Interviewer: The target is a carrier domain-containing protein from Nocardioidaceae: MDPRRVRQVAELVELVTGTPAGDVRPEHRFVDDLRVDSLSMIEVLEGFERRLGVRVPDAVTRELVHVGDLVDFLAHQERRTPGA

The starting nanobody, numbered sequentially along its chain, is: QVQLVETGGGLVQAGGSLRLSCAASGSTFSDIAEGWFRQAPGKEREFVATISQSGGSTYYADSVKGRFTISRDNGKNMVYLQMHSLKPEDTAIYYCAAIVVDEGEGGSFEFYWGQGTQVTVSS

The predicted pose of the binder on its target:
């Protein structure tokens, strides 16, 4: 897992939740570990699109349990659409 | 589990106003955020505004901030989007959405969508 992508996602989580980015790990669960609620998750996803230029489809959102799931989605999109 | 029905769309002149309504039914409103998304022809669906279960927190896309206001009436299971200073760029199908935490182990997020209501802003 690319540390750069982990840091990018962790910084978004920090902006929304206040959890320091250095404490956010790929194995952390958004709900149970980071206490992200429904509104906060929308802020994360909107921030993800705004800062990284990659839209997360709602079907993919249903599969996002861990921080690493969002990191993996970013990696997949960068291999398919490098300019996004 | 959640069913959403939008009303209030229509044709309006640039600079005009509309109020969209979303009636929600189904399961009880616990950790539910509700919001509005829109999709213009040839574009992907984009975020507009969201409101927390209590109504105490809101979040807006930059493109609508200051012009649109989201609100809710939990006694009626209604969410509203008041739109002012409408621009041709606001032309889209507007979808009401509910975002819930699926309370299984670890938790995940699930979206529920309405059928959409057309807003057309003429110049």

Designer: All structures and outcomes here come from comparing computed models of the complex, not from measurements.

Interviewer: Does S57W/V101Y sacrifice predicted binding strength?

Designer: Yes, a great deal. Originally, S57 in the binder's CDR2 grazes target L39, and V101 in CDR3 rests against target V31. With both aromatics, the model cannot place the binder reliably. They may be too bulky, but neither can be blamed individually. The starting design remains the current lead.

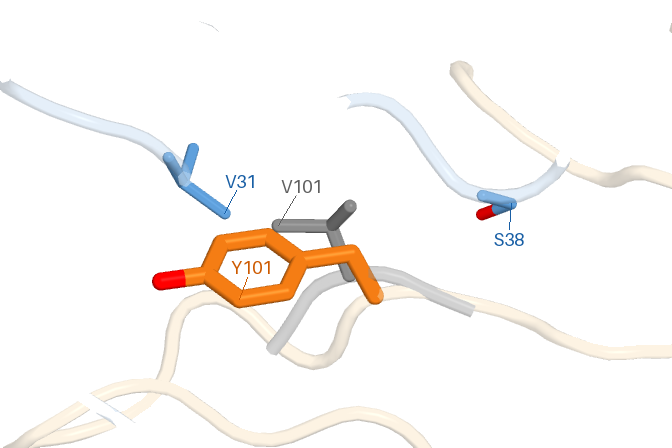
V101Y is shown near target V31 and S38, with the old side chain gray, the new one orange and target residues blue. The close-ups each come from a single predicted structure, whose polar contacts are dashed; a bond that most other predictions lack is treated as absent in the text.

Interviewer: Is T50S modelled as a stronger or a weaker binder than the current lead?

Designer: Neither; it is about equivalent. In CDR2, threonine touches target L39 and I42, while serine, a methyl group shorter, reaches only I42. Elsewhere, binder E110 gains a salt bridge to target R62 as binder E44 loses one to target R55, so the changes may offset each other. T50 stays.

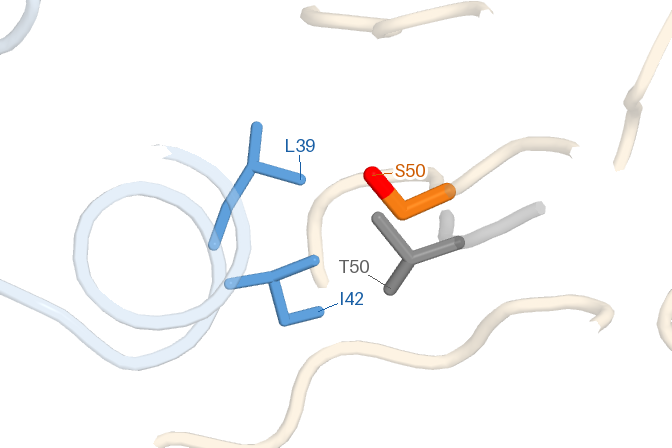
T50S is shown with target L39 and I42.

Interviewer: Is Y59H predicted to bind more strongly?

Designer: No, it appears to bind more weakly. This CDR2 tyrosine lies across the target's helical E43 and E46, and histidine keeps only E43. The smaller ring probably covers less of the helix here. Y59 stays.

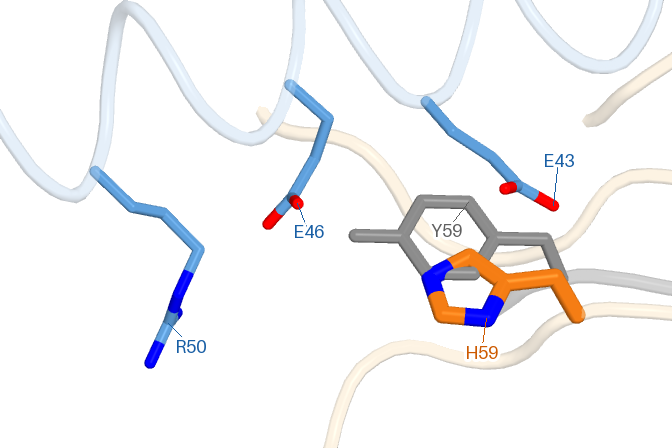
Y59H is shown with target E43, E46 and R50.

Interviewer: Would A33L/I51M be a stronger or a weaker candidate?

Designer: Far weaker, the prediction suggests, and it is dropped. A33 in CDR1 sits against target S38 and L39, while I51 in CDR2 only brushes L39. The variant has no dependable modelled arrangement. Leucine may crowd a space suited to alanine, though methionine could also be responsible.

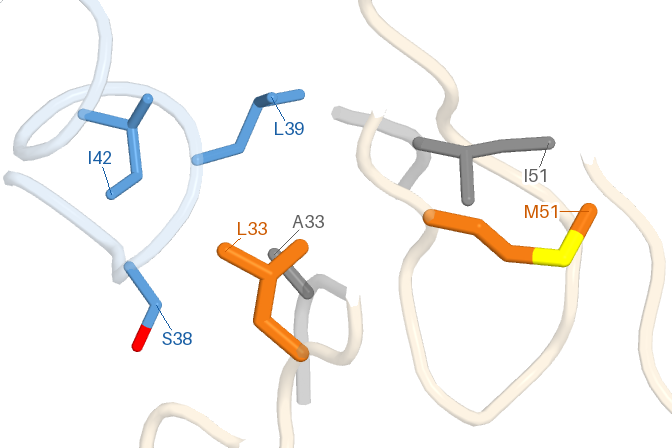
A33L/I51M is shown with target S38, L39 and I42.

Interviewer: Does S52D/V101I cost any predicted strength?

Designer: No, predicted strength improves. In CDR2, aspartate turns serine's glancing contact with target L39 into a fuller one. In CDR3, isoleucine keeps target V31 and also reaches D37 in the neighboring loop. Slightly larger side chains plausibly fill spare room, though their contributions cannot be separated. This becomes the current lead.

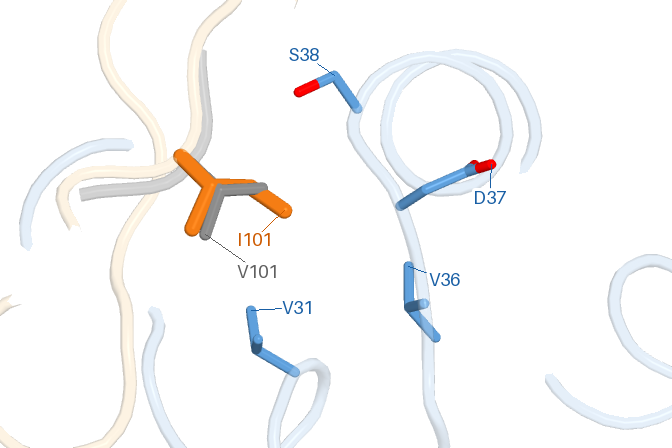
V101I is shown with target V31, V36, D37 and S38.

Interviewer: Which better describes Y59R/I101L in the model, stronger or weaker?

Designer: Weaker. Arginine might seem suited to the target's glutamates, but it touches E43 without a salt bridge and loses E46. Leucine, branched differently from isoleucine, keeps target V31 but loses D37. Either loss could matter, and neither substitution is kept.

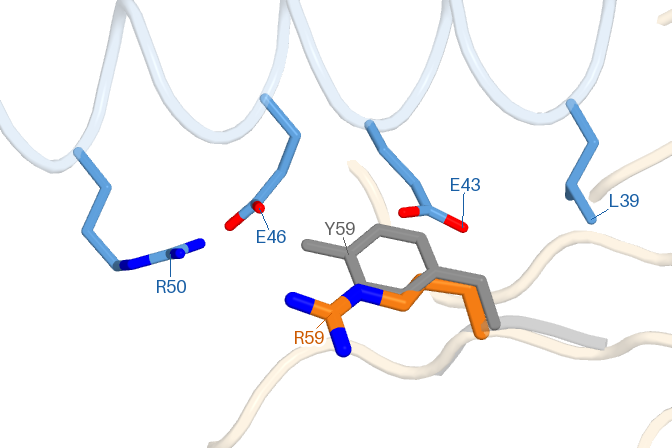
Y59R is shown with target L39, E43, E46 and R50.

Interviewer: Is I99L, in CDR3, expected to bind more strongly?

Designer: Yes, much more strongly. Leucine retains the backbone hydrogen bond to target S38 and the contacts with S38 and I42, and adds M41. Binder F109 trades target V36, D37 and S38 for F30, while binder F111 gains target L45 and D58. Branching farther from the backbone seems to fit this hydrophobic patch better and let the neighboring rings settle. This is now the current lead.

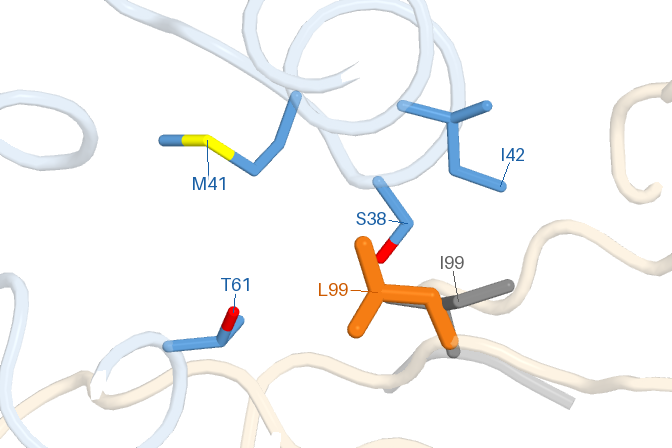
I99L is shown with target S38, M41, I42 and T61.

Interviewer: Would G107F/F111Y, both in CDR3, make a stronger or a weaker candidate?

Designer: Neither; it seems equivalent in the prediction. Glycine hardly meets target V31, whereas phenylalanine leans on V31 and D32. At 111, tyrosine keeps target D58 and T61 but loses I42 and L45, perhaps because its hydroxyl suits them poorly. Gain and loss may cancel, and the current lead stands.

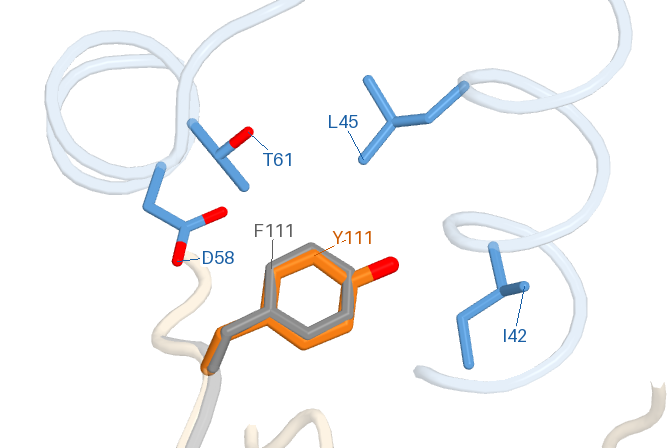
F111Y is shown with target I42, L45, D58 and T61.

Interviewer: Does L99I/I101F give up predicted strength?

Designer: Yes, by a large margin. Restoring isoleucine at 99 loses target M41, and binder F109 leaves target F30. Phenylalanine at 101 touches target V31 but not D37. Given the I99L result, the reversal probably explains much of the drop, though phenylalanine may contribute. L99 and I101 stay.

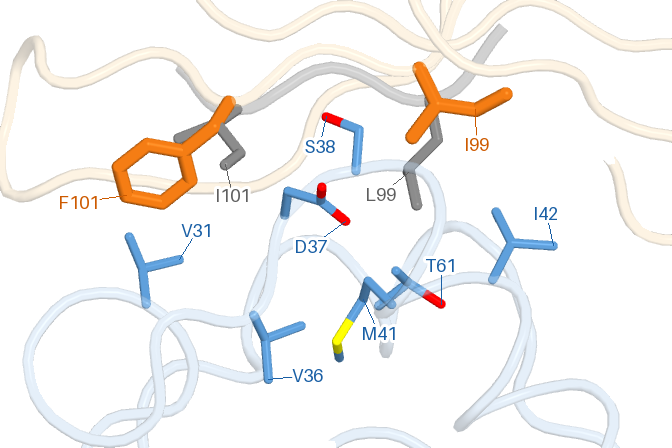
L99I/I101F is shown with target V31, V36, D37, S38, M41, I42 and T61.

Interviewer: Does E110W come out as a stronger or a weaker binder?

Designer: Neither; its predicted binding is similar. This CDR3 glutamate forms a salt bridge with target R62. Tryptophan lies against that arginine instead, and binder F109 gains a backbone hydrogen bond to it. Together these may compensate for the lost charge pair. E110 stays.

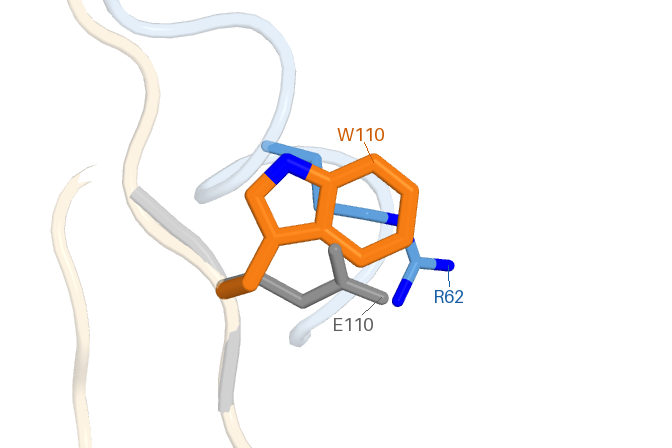
E110W is shown with target R62.

Interviewer: Is L99F/E110Y predicted to bind more tightly?

Designer: No, more weakly. Phenylalanine keeps leucine's partners, but binder F109 loses target F30, and binder F111 loses target L45 and T61. Tyrosine replaces the salt bridge to target R62 with simple contact. Since tryptophan is tolerated at 110, I suspect the ring at 99 displaces its neighbors, but that isn't isolated. Both are discarded.

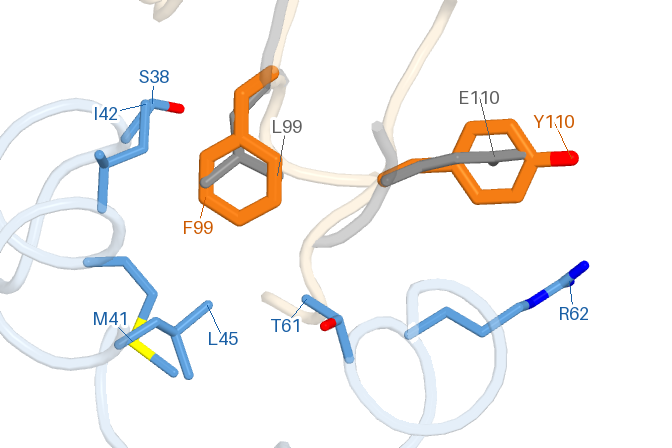
L99F/E110Y is shown with target S38, M41, I42, L45, T61 and R62.

Interviewer: Would Y59P/F111N be a stronger or a weaker prospect?

Designer: Far weaker, by prediction. Proline touches target L39 and E43 but gives up tyrosine's contact and hydrogen bond with E46. Asparagine hydrogen-bonds to target D58 but abandons I42, L45 and T61. A polar bond probably cannot replace so much aromatic coverage, and proline may also strain the binder's backbone. Both aromatics stay.

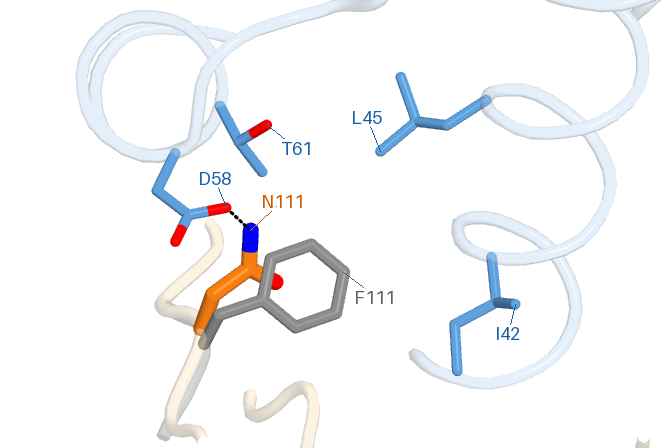
F111N is shown with target I42, L45, D58 and T61.

Interviewer: Does G106P, in CDR3, sacrifice modelled strength?

Designer: No, it is roughly preserved. Proline settles against target V65, a loop residue that glycine only skims, and binder G107 gains a backbone hydrogen bond to target D32. However, binder F109 shifts from target F30 toward V36 and S38, possibly cancelling the benefit. G106 stays.

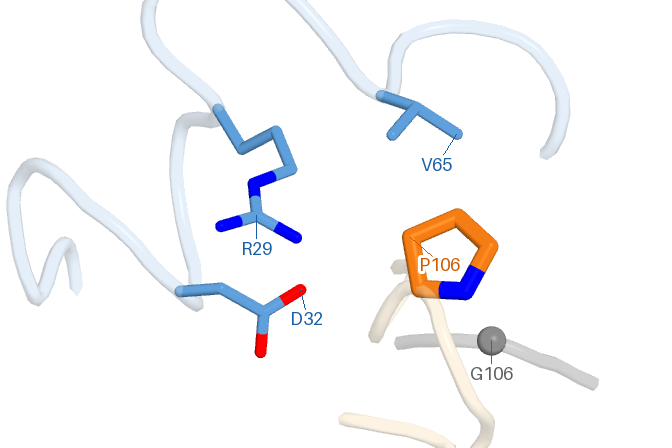
G106P is shown with target R29, D32 and V65.

Interviewer: Is S57R/D102L a stronger or a weaker binder in the model?

Designer: Stronger. Where serine only grazes target L39, arginine lies along it, forms salt bridges with D37 and E43, and hydrogen-bonds to S40. A long, positive side chain suits that acidic patch. In CDR3, D102 has no lasting target contact, and leucine just brushes target R62. Arginine looks like the main contributor, but it isn't tried alone. The pair joins the current lead.

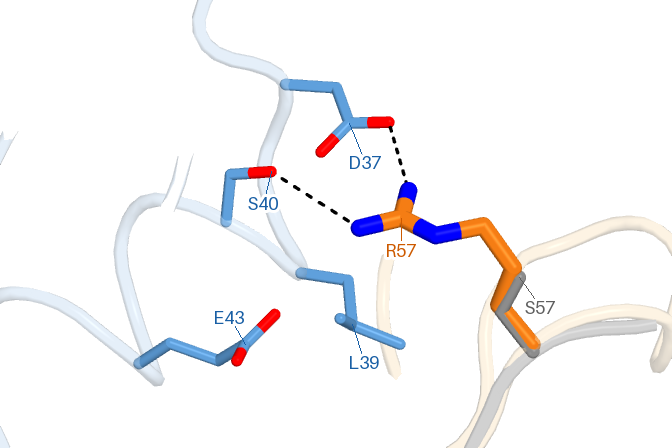
S57R is shown with target D37, L39, S40 and E43.

Interviewer: Is E34V, in CDR1, predicted to strengthen binding?

Designer: No, it appears to weaken it. Neither side chain touches the target consistently, so direct contacts don't explain this. Binder D31 loses its hydrogen bonds to target S38, suggesting that E34 helps position the loop. E34 stays.

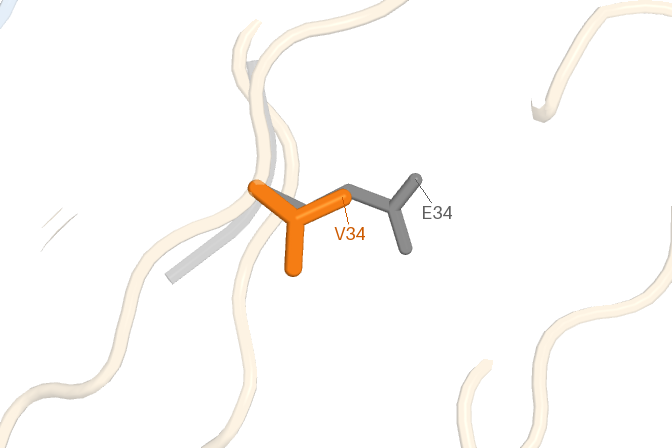
The E34V substitution is shown, with no target residue close enough to draw.

Interviewer: Would Y59H/I101L be a stronger or a weaker candidate?

Designer: Neither; it is predicted to be comparable. Histidine again loses target E46, but now hydrogen-bonds to E43. Leucine loses target D37 but gains a backbone hydrogen bond to S38. These bonds may explain why substitutions seen in weaker designs earlier are tolerated in this setting. The current lead stands.

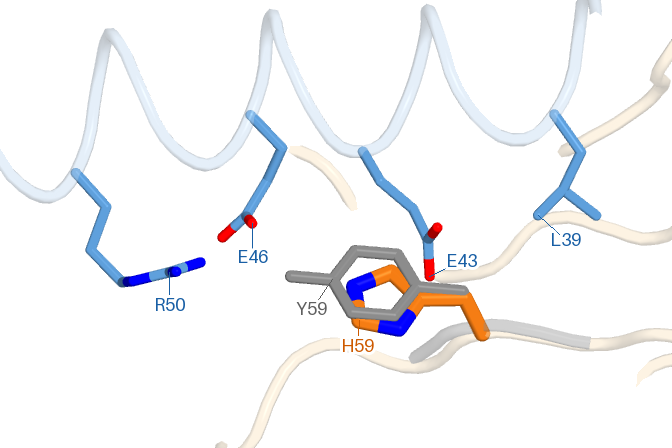
Y59H is shown with target L39, E43, E46 and R50.

Interviewer: Which design is best overall?

Designer: The one carrying S52D/S57R/I99L/V101I/D102L, which has a confidently modelled interface and is predicted to bind far more strongly than the start: QVQLVETGGGLVQAGGSLRLSCAASGSTFSDIAEGWFRQAPGKEREFVATIDQSGGRTYYADSVKGRFTISRDNGKNMVYLQMHSLKPEDTAIYYCAALVILEGEGGSFEFYWGQGTQVTVSS

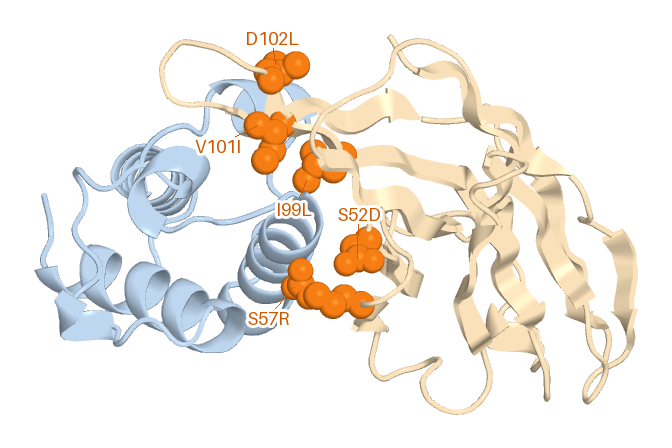
The final complex shows the target in pale blue, the binder in pale orange and side chains that differ from the start as orange spheres.

Interviewer: What does this target want from a binder?

Designer: The predictions favor well-fitted hydrophobic side chains over its helices. Binder L99 meets target M41 and I42, flanked by F109 against F30 and V31, and F111 against I42, L45 and T61. Binder I101 covers target V31 and D37, while A33, T50 and D52 gather around target L39.

Around that core, they favor binder R57 between target D37 and E43, Y59 across target E43 and E46, and D31 hydrogen-bonded to target S38. Position 110 accepts glutamate or tryptophan beside target R62.

They argue against replacing E34 with valine or L99 with isoleucine. More tentatively, since these come in pairs, they disfavor added bulk at 33, aromatics at 99 or 101, arginine or proline at 59, and a small polar residue at 111.